A nanobody against ribosomal protein uL23

The nanobody covers a patch of uL23, a large ribosomal subunit protein from Thermoprotei, where two helices lie beside a short loop and the tail of the chain. The surface mixes hydrophobic side chains with acidic ones.

The target sequence is MSVIRRFVLTEKALMLAEKENKITIIVDRSATKGVIKEQVEKLYGVKVEKVNTLITSRGEKKAIVKLAKENNAFDLLSRLGLL

The starting nanobody is EVQLVESGGGLVQPGGSLRLSCAASDYTGVPDLMGWYRQAPGKGREFVAAIFSSGTTFYADSVKGRFTISRDNSKNTVYLQMNSLRAEDTAVYYCAAADEDASRFDYWGQGTQVTVSS

Modelled complex:
């Protein structure tokens, strides 16, 4: 079962994708950084360098996931039809 | 109901230019994000460019330096200036719009054909 609920496509999230090679996703509140890394890598065929998480004011867990340099975050969003 | 209507498509020679327009009618307020996608025969829909109501822009690598996206928030209209057109740019171009905090584009136009051919 995937802990990934949806992608975040706000202006800030897209700037992070373009400038810092990071995708922004909403995940299950209980998801750990390790599980998030594993599932992002497996589901999207990428390598993850780092995961940062925070809880939003709406009580959702947001993960900012930095991809390894051989992967391009903006290209990933485009291939997924999110962009 | 919200409707996006594209215009400005047509037949153009390689190296030529076209300007696409798309107006969002019946939209309450200003769309936070507007953009352009394209679909060539036998291929999937491809991102071209997007612009936020703030003016921040994003482009696909394949069109950077040749295409310019802009918008007029007073008219809820987005534009795509396409310069140095190539045969590979031949596609149906779709306008799209999203509300603030959307996770995807919720509104789509019906498309306008752009054909780049000698």

All structures and binding outcomes here are computed, not measured. Numbering runs sequentially along each chain and follows no antibody scheme. Mutations are always in the binder, and each variant is built on and compared with the working design, the best one so far.

1. The binder's F58, in CDR2, rests against target L14, M15, E18 and F74. How does predicted binding shift, if at all, with F to M at position 58? It shifts sharply downward, and the model finds no reliable placement for the binder. Methionine is hydrophobic too, but its thin, flexible chain probably cannot cover a patch spanning both helices as a flat ring does.

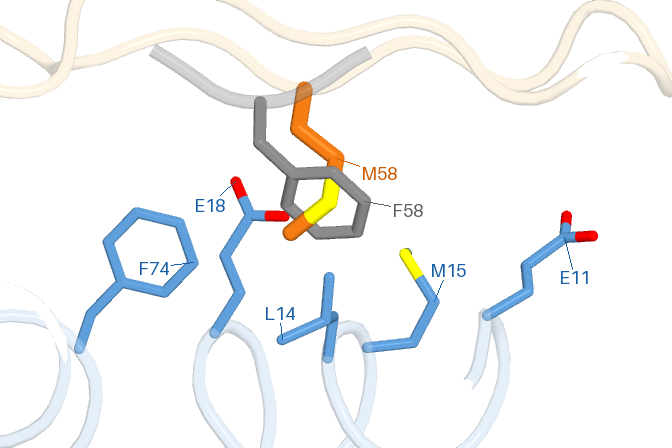
F to M at position 58 near target L14, M15, E18 and F74, with the old side chain gray, the new one orange and target residues blue. These views use one predicted model apiece and draw its polar contacts as dashes; the text counts only contacts that most of the models share.

2. D32, in CDR1, has no regular contact with the target. Would D to H at position 32 disrupt binding? No, predicted binding looks undisturbed. The histidine stays clear of the target too, which likely explains why losing the charge matters so little. The working design stays as it is.

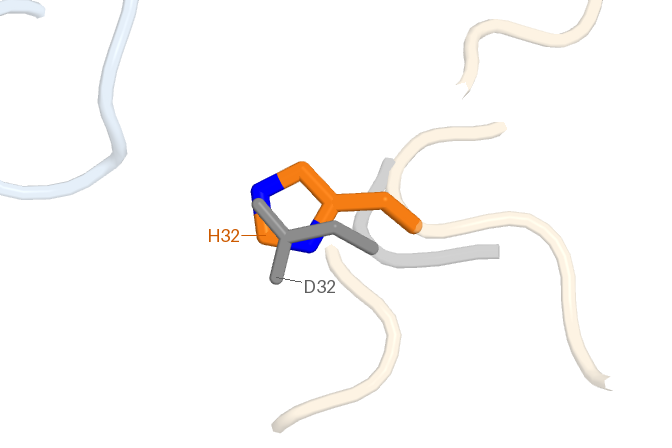
D to H at position 32, with no target residue close enough to draw.

3. P31 in CDR1 is off the interface, T56 in CDR2 hydrogen bonds to and leans on target E11, and A102 in CDR3 grazes target L9. Is a variant with P to F at position 31, T to S at position 56 and A to G at position 102 expected to bind worse? Yes, worse. No dependable pose emerges, so contacts cannot explain the drop, and it cannot be assigned to any one mutation.

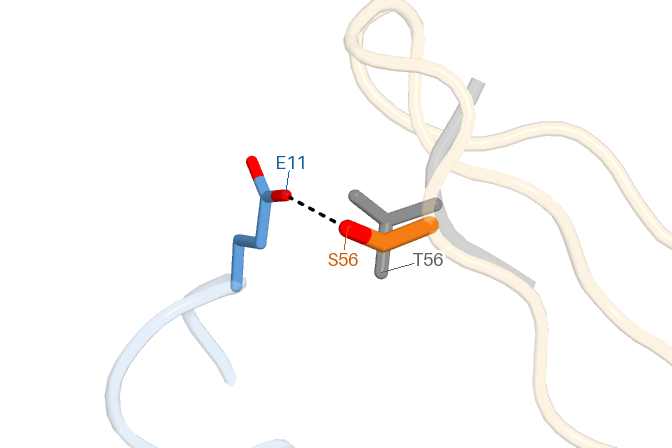
T to S at position 56, beside target E11.

4. S54, in CDR2, hydrogen bonds to target E11. Which way, if any, does S to F at position 54 move predicted binding? Steeply downward, leaving the binder's placement uncertain. Phenylalanine has no hydroxyl to offer the carboxylate, and its bulk probably crowds a spot that suits a small polar group.

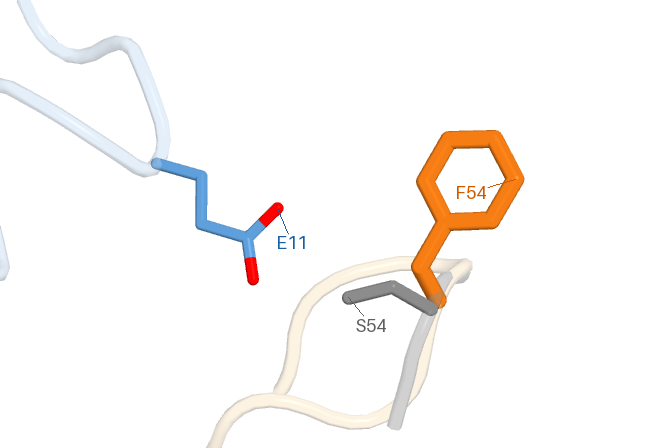
S to F at position 54, beside target E11.

5. F52 in CDR2 lies against target T10, E11 and L14, T56 bonds to E11, and D101 in CDR3 brushes target T10 and R58. Would F to M at position 52, T to M at position 56 and D to E at position 101 disrupt binding? Yes, predicted binding is severely disrupted, and no convincing complex forms. Losing both a ring and a hydroxyl around E11 is a plausible cause, though the mutations cannot be judged separately.

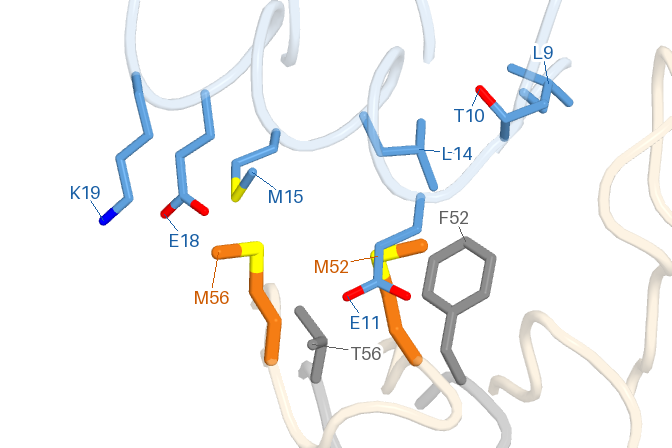
F to M at position 52 and T to M at position 56, near target T10, E11, L14 and M15.

6. L33 in CDR1, S53 in CDR2 and E100 in CDR3 all lack a lasting hold on the target. Is a variant with L to R at position 33, S to V at position 53 and E to R at position 100 predicted to bind worse? No, better. R33 hydrogen bonds to the backbone of target L9, while V53 and R100 stay out of contact. That bond may help, as may added positive charge near an acidic surface, but neither is tested alone. This variant becomes the working design.

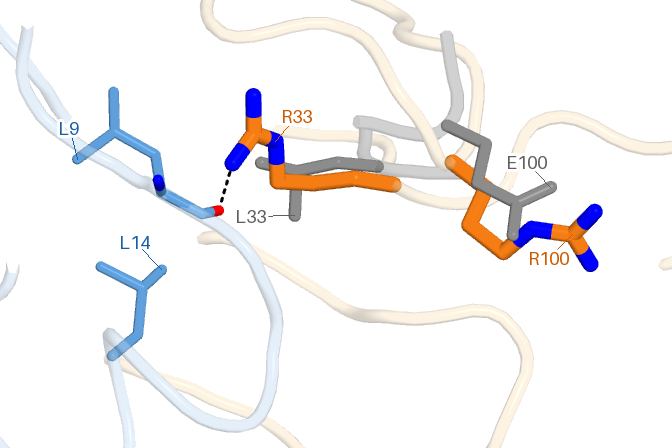
L to R at position 33 and E to R at position 100, shown with target L9 and L14.

7. The hydroxyl of S54 still bonds to target E11. How does predicted binding respond to S to N at position 54? It shifts downward, although asparagine also hydrogen bonds to E11. The contacts alone do not explain this. Taken with the phenylalanine result, it suggests that small size matters here as well as polarity.

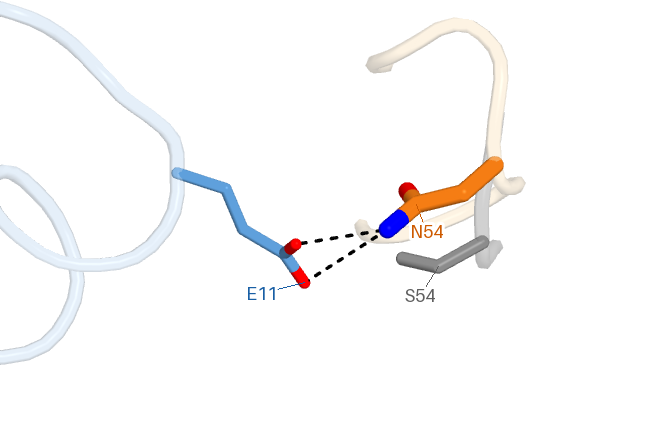
S to N at position 54, beside target E11.

8. In the working design, A102 makes no consistent target contact. Would A to G at position 102 disrupt binding? No, it greatly enhances predicted binding. G102 only skims target L9 and T10, but its neighbor D101 now settles against T10 and hydrogen bonds to the backbone of target E11. The bond from R33 to L9 and the packing of F52 on T10 both go. Glycine probably lets CDR3 bend into a closer fit. This mutation was also part of variant 3, where its partners or the earlier background may have masked the benefit. It now joins the working design.

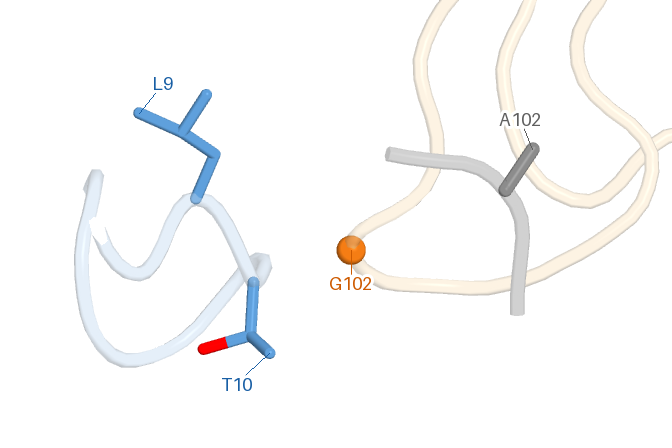
A to G at position 102 near target L9 and T10, with the old binder laid onto the new pose.

9. F52 rests on target E11 and L14, G102 skims target L9 and T10, and R104 in CDR3 bonds to the backbone of target G81. Is a variant with F to L at position 52, G to P at position 102 and R to L at position 104 expected to bind worse? Yes, far worse. L52 touches only E11, while binder P102, L104 and F105 pack against target L9, L82 and L83 respectively. T56 leaves target M15, and the backbone bonds made by D101 and R104 disappear. The new hydrophobic contacts apparently fail to make up for these losses, though no mutation can be singled out.

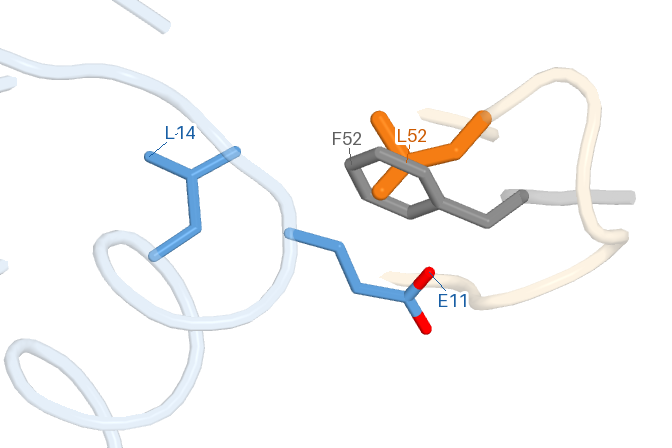
F to L at position 52, near target E11 and L14.

10. G29 in CDR1 sits away from the target, while T56 bonds to target E11 and touches target M15. How does predicted binding shift, if at all, with G to N at position 29 and T to S at position 56? It shifts downward. N29 makes no contact, and S56 keeps the E11 bond but loses M15. At target L83, packing by binder F105 replaces that of framework Y37. Either the missing methyl group or an altered CDR1 shape could be responsible.

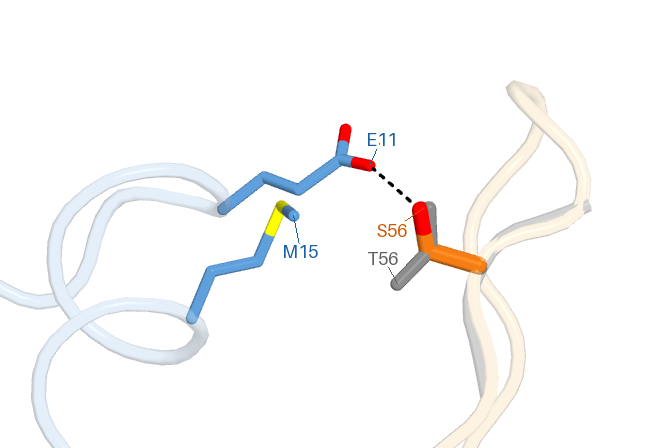
T to S at position 56, near target E11 and M15.

11. T56 again starts out on target E11 and M15, and F105 in CDR3 has no stable target contact. Would T to S at position 56 with F to G at position 105 disrupt binding? No, the pair enhances predicted binding. S56 bonds to and nestles against E11, G105 stays out of contact, and R104 gains packing against target L83. Removing the bulky ring may give the neighboring arginine room to settle. Serine at 56 appears in both gains and losses, so its own effect is unresolved. Both mutations enter the working design.

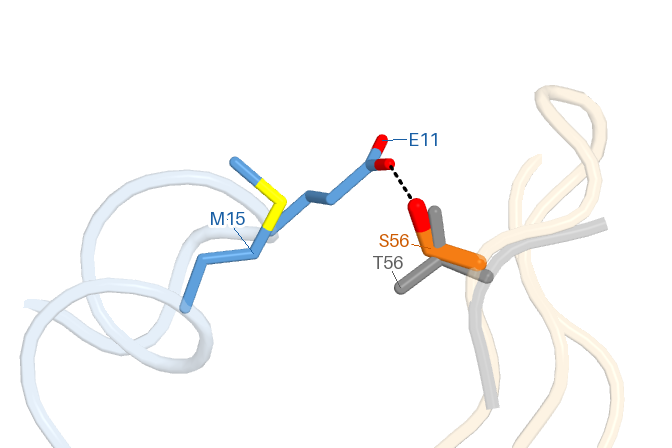
T to S at position 56, shown with target E11 and M15.

12. The ring of F52 lies across target E11 and L14. Is a variant with only F to L at position 52 predicted to bind worse? Yes, much worse. Leucine reaches the same residues, and R33 gains packing and a backbone bond at target L83. However, D101 loses its grip on target T10 and E11, and R104 loses its bond to target G81. The ring may therefore help set the position from which CDR3 meets the target.

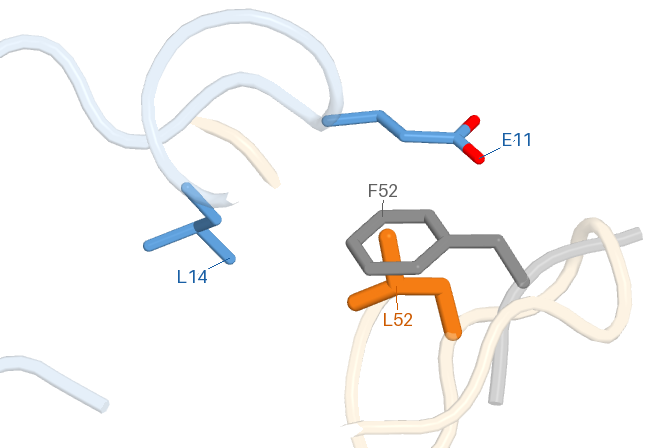
F to L at position 52, beside target E11 and L14.

13. R104 hydrogen bonds to the backbone of target G81 and L83 and also lies along L83. What happens to predicted binding with R to Y at position 104? It falls sharply. Tyrosine finds no lasting contact, and D101 comes away from target T10 and E11. Arginine's long reach and multiple hydrogen bond donors seem to suit the exposed backbone oxygens of the target's tail, and may steady CDR3 as a whole.

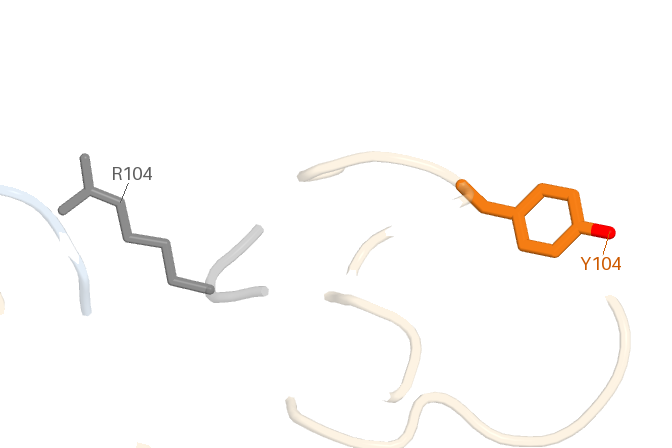
R to Y at position 104, with the old binder laid onto the new pose and no target residue close enough to draw.

14. S56 bonds to target E11, and R104 holds target G81 and L83. Would S to R at position 56 with R to F at position 104 disrupt binding? Yes, predicted binding is badly disrupted. R56 packs against target E11 and M15 and forms a salt bridge with target E18, but it drops the E11 hydrogen bond and approaches the positive charge of target K19. Framework K64 loses its own bridge to E18. F104 touches L83 without the backbone bonds, and F52 regains target T10 as D101 lets go. The lost polar contacts likely outweigh the gains, and either mutation could contribute.

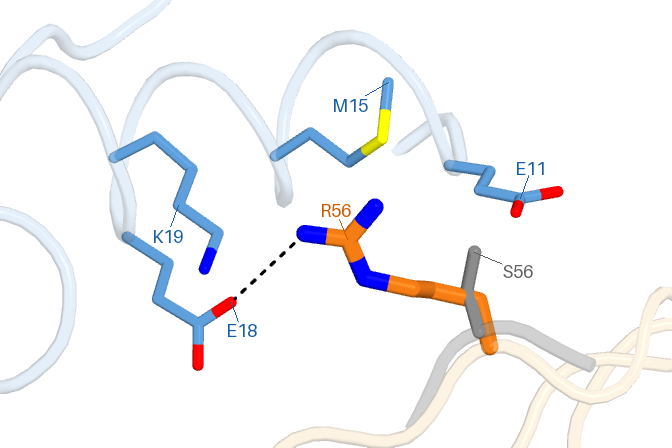
S to R at position 56, among target E11, M15, E18 and K19.

15. F52 still covers target E11 and L14. Is a variant with F to I at position 52 expected to bind worse? Yes, far worse. Isoleucine keeps E11 but no longer reaches L14. Since leucine also falls short, hydrophobicity alone seems insufficient, and the breadth of the ring probably matters.

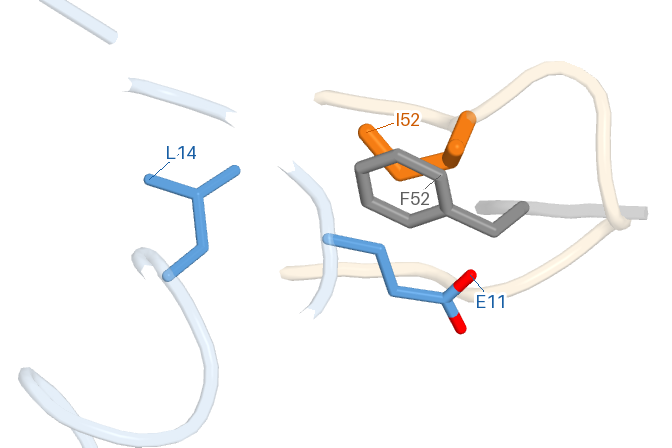
F to I at position 52, near target E11 and L14.

16. Alongside the contacts of F52 with target E11 and L14, D101 rests on target T10 and bonds to the E11 backbone. How does predicted binding shift with F to N at position 52 and D to N at position 101? It shifts far downward. N52 only grazes E11, and N101 loses contact. A carboxylate is a stronger acceptor for a backbone NH than an amide is, but losing the ring could account for the drop by itself.

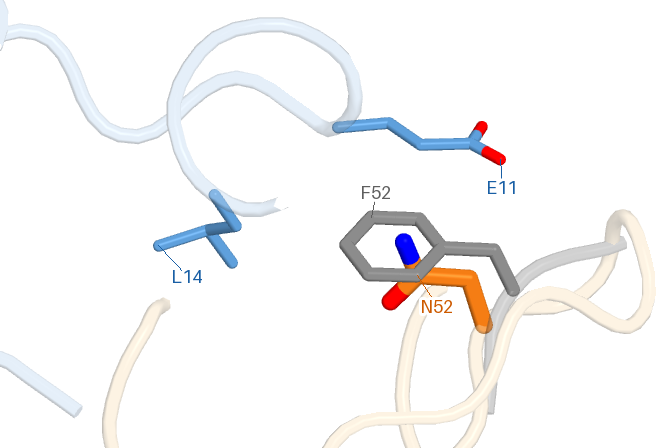
F to N at position 52, near target E11 and L14.

17. F52 and F58 flank target L14, with F58 extending to target M15, E18 and F74, while S54 bonds to target E11. Would F to L at position 52, S to A at position 54 and F to L at position 58 disrupt binding? Yes, predicted binding drops steeply, and no trustworthy pose remains. Two rings and a hydroxyl go at once, so their shares are unknown, but the result agrees with the single mutations at these positions.

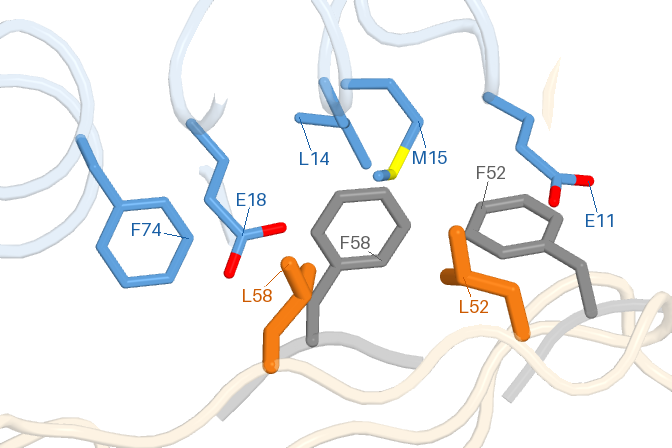
F to L at positions 52 and 58, near target E11, L14, M15, E18 and F74.

The best design overall is variant 11, which has a confidently modelled interface and is predicted to bind far better than the start. It carries R33, V53, S56, R100, G102 and G105.

Its sequence is EVQLVESGGGLVQPGGSLRLSCAASDYTGVPDRMGWYRQAPGKGREFVAAIFVSGSTFYADSVKGRFTISRDNSKNTVYLQMNSLRAEDTAVYYCAAADRDGSRGDYWGQGTQVTVSS

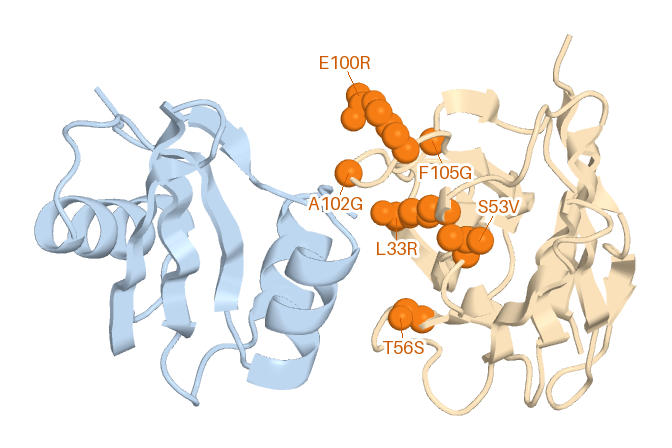
The final complex, with the target pale blue, the binder pale orange and side chains that differ from the start shown as orange spheres.

What does this target want from a binder? The predictions favor aromatic rings at binder positions 52 and 58, covering target L14 and its helical neighbors, and small hydroxyl side chains at 54 and 56 to bond with target E11. In CDR3, they favor D101 at the backbone of target E11, a flexible glycine at 102, and R104 at the backbone of target G81 and L83. The framework also contributes in the model, though it was never varied: Y37 holds target L83, F47 packs against target F74 and L83, and K64 pairs with target E18, while D61 sits near the like charge of target D75.

The predictions disfavor trading either CDR2 ring for a nonaromatic side chain, enlarging position 54, or replacing R104 with a hydrophobic or aromatic residue. New contacts do not guarantee a predicted gain, especially when they come at the cost of the hydrogen bonds between CDR3 and the target's backbone.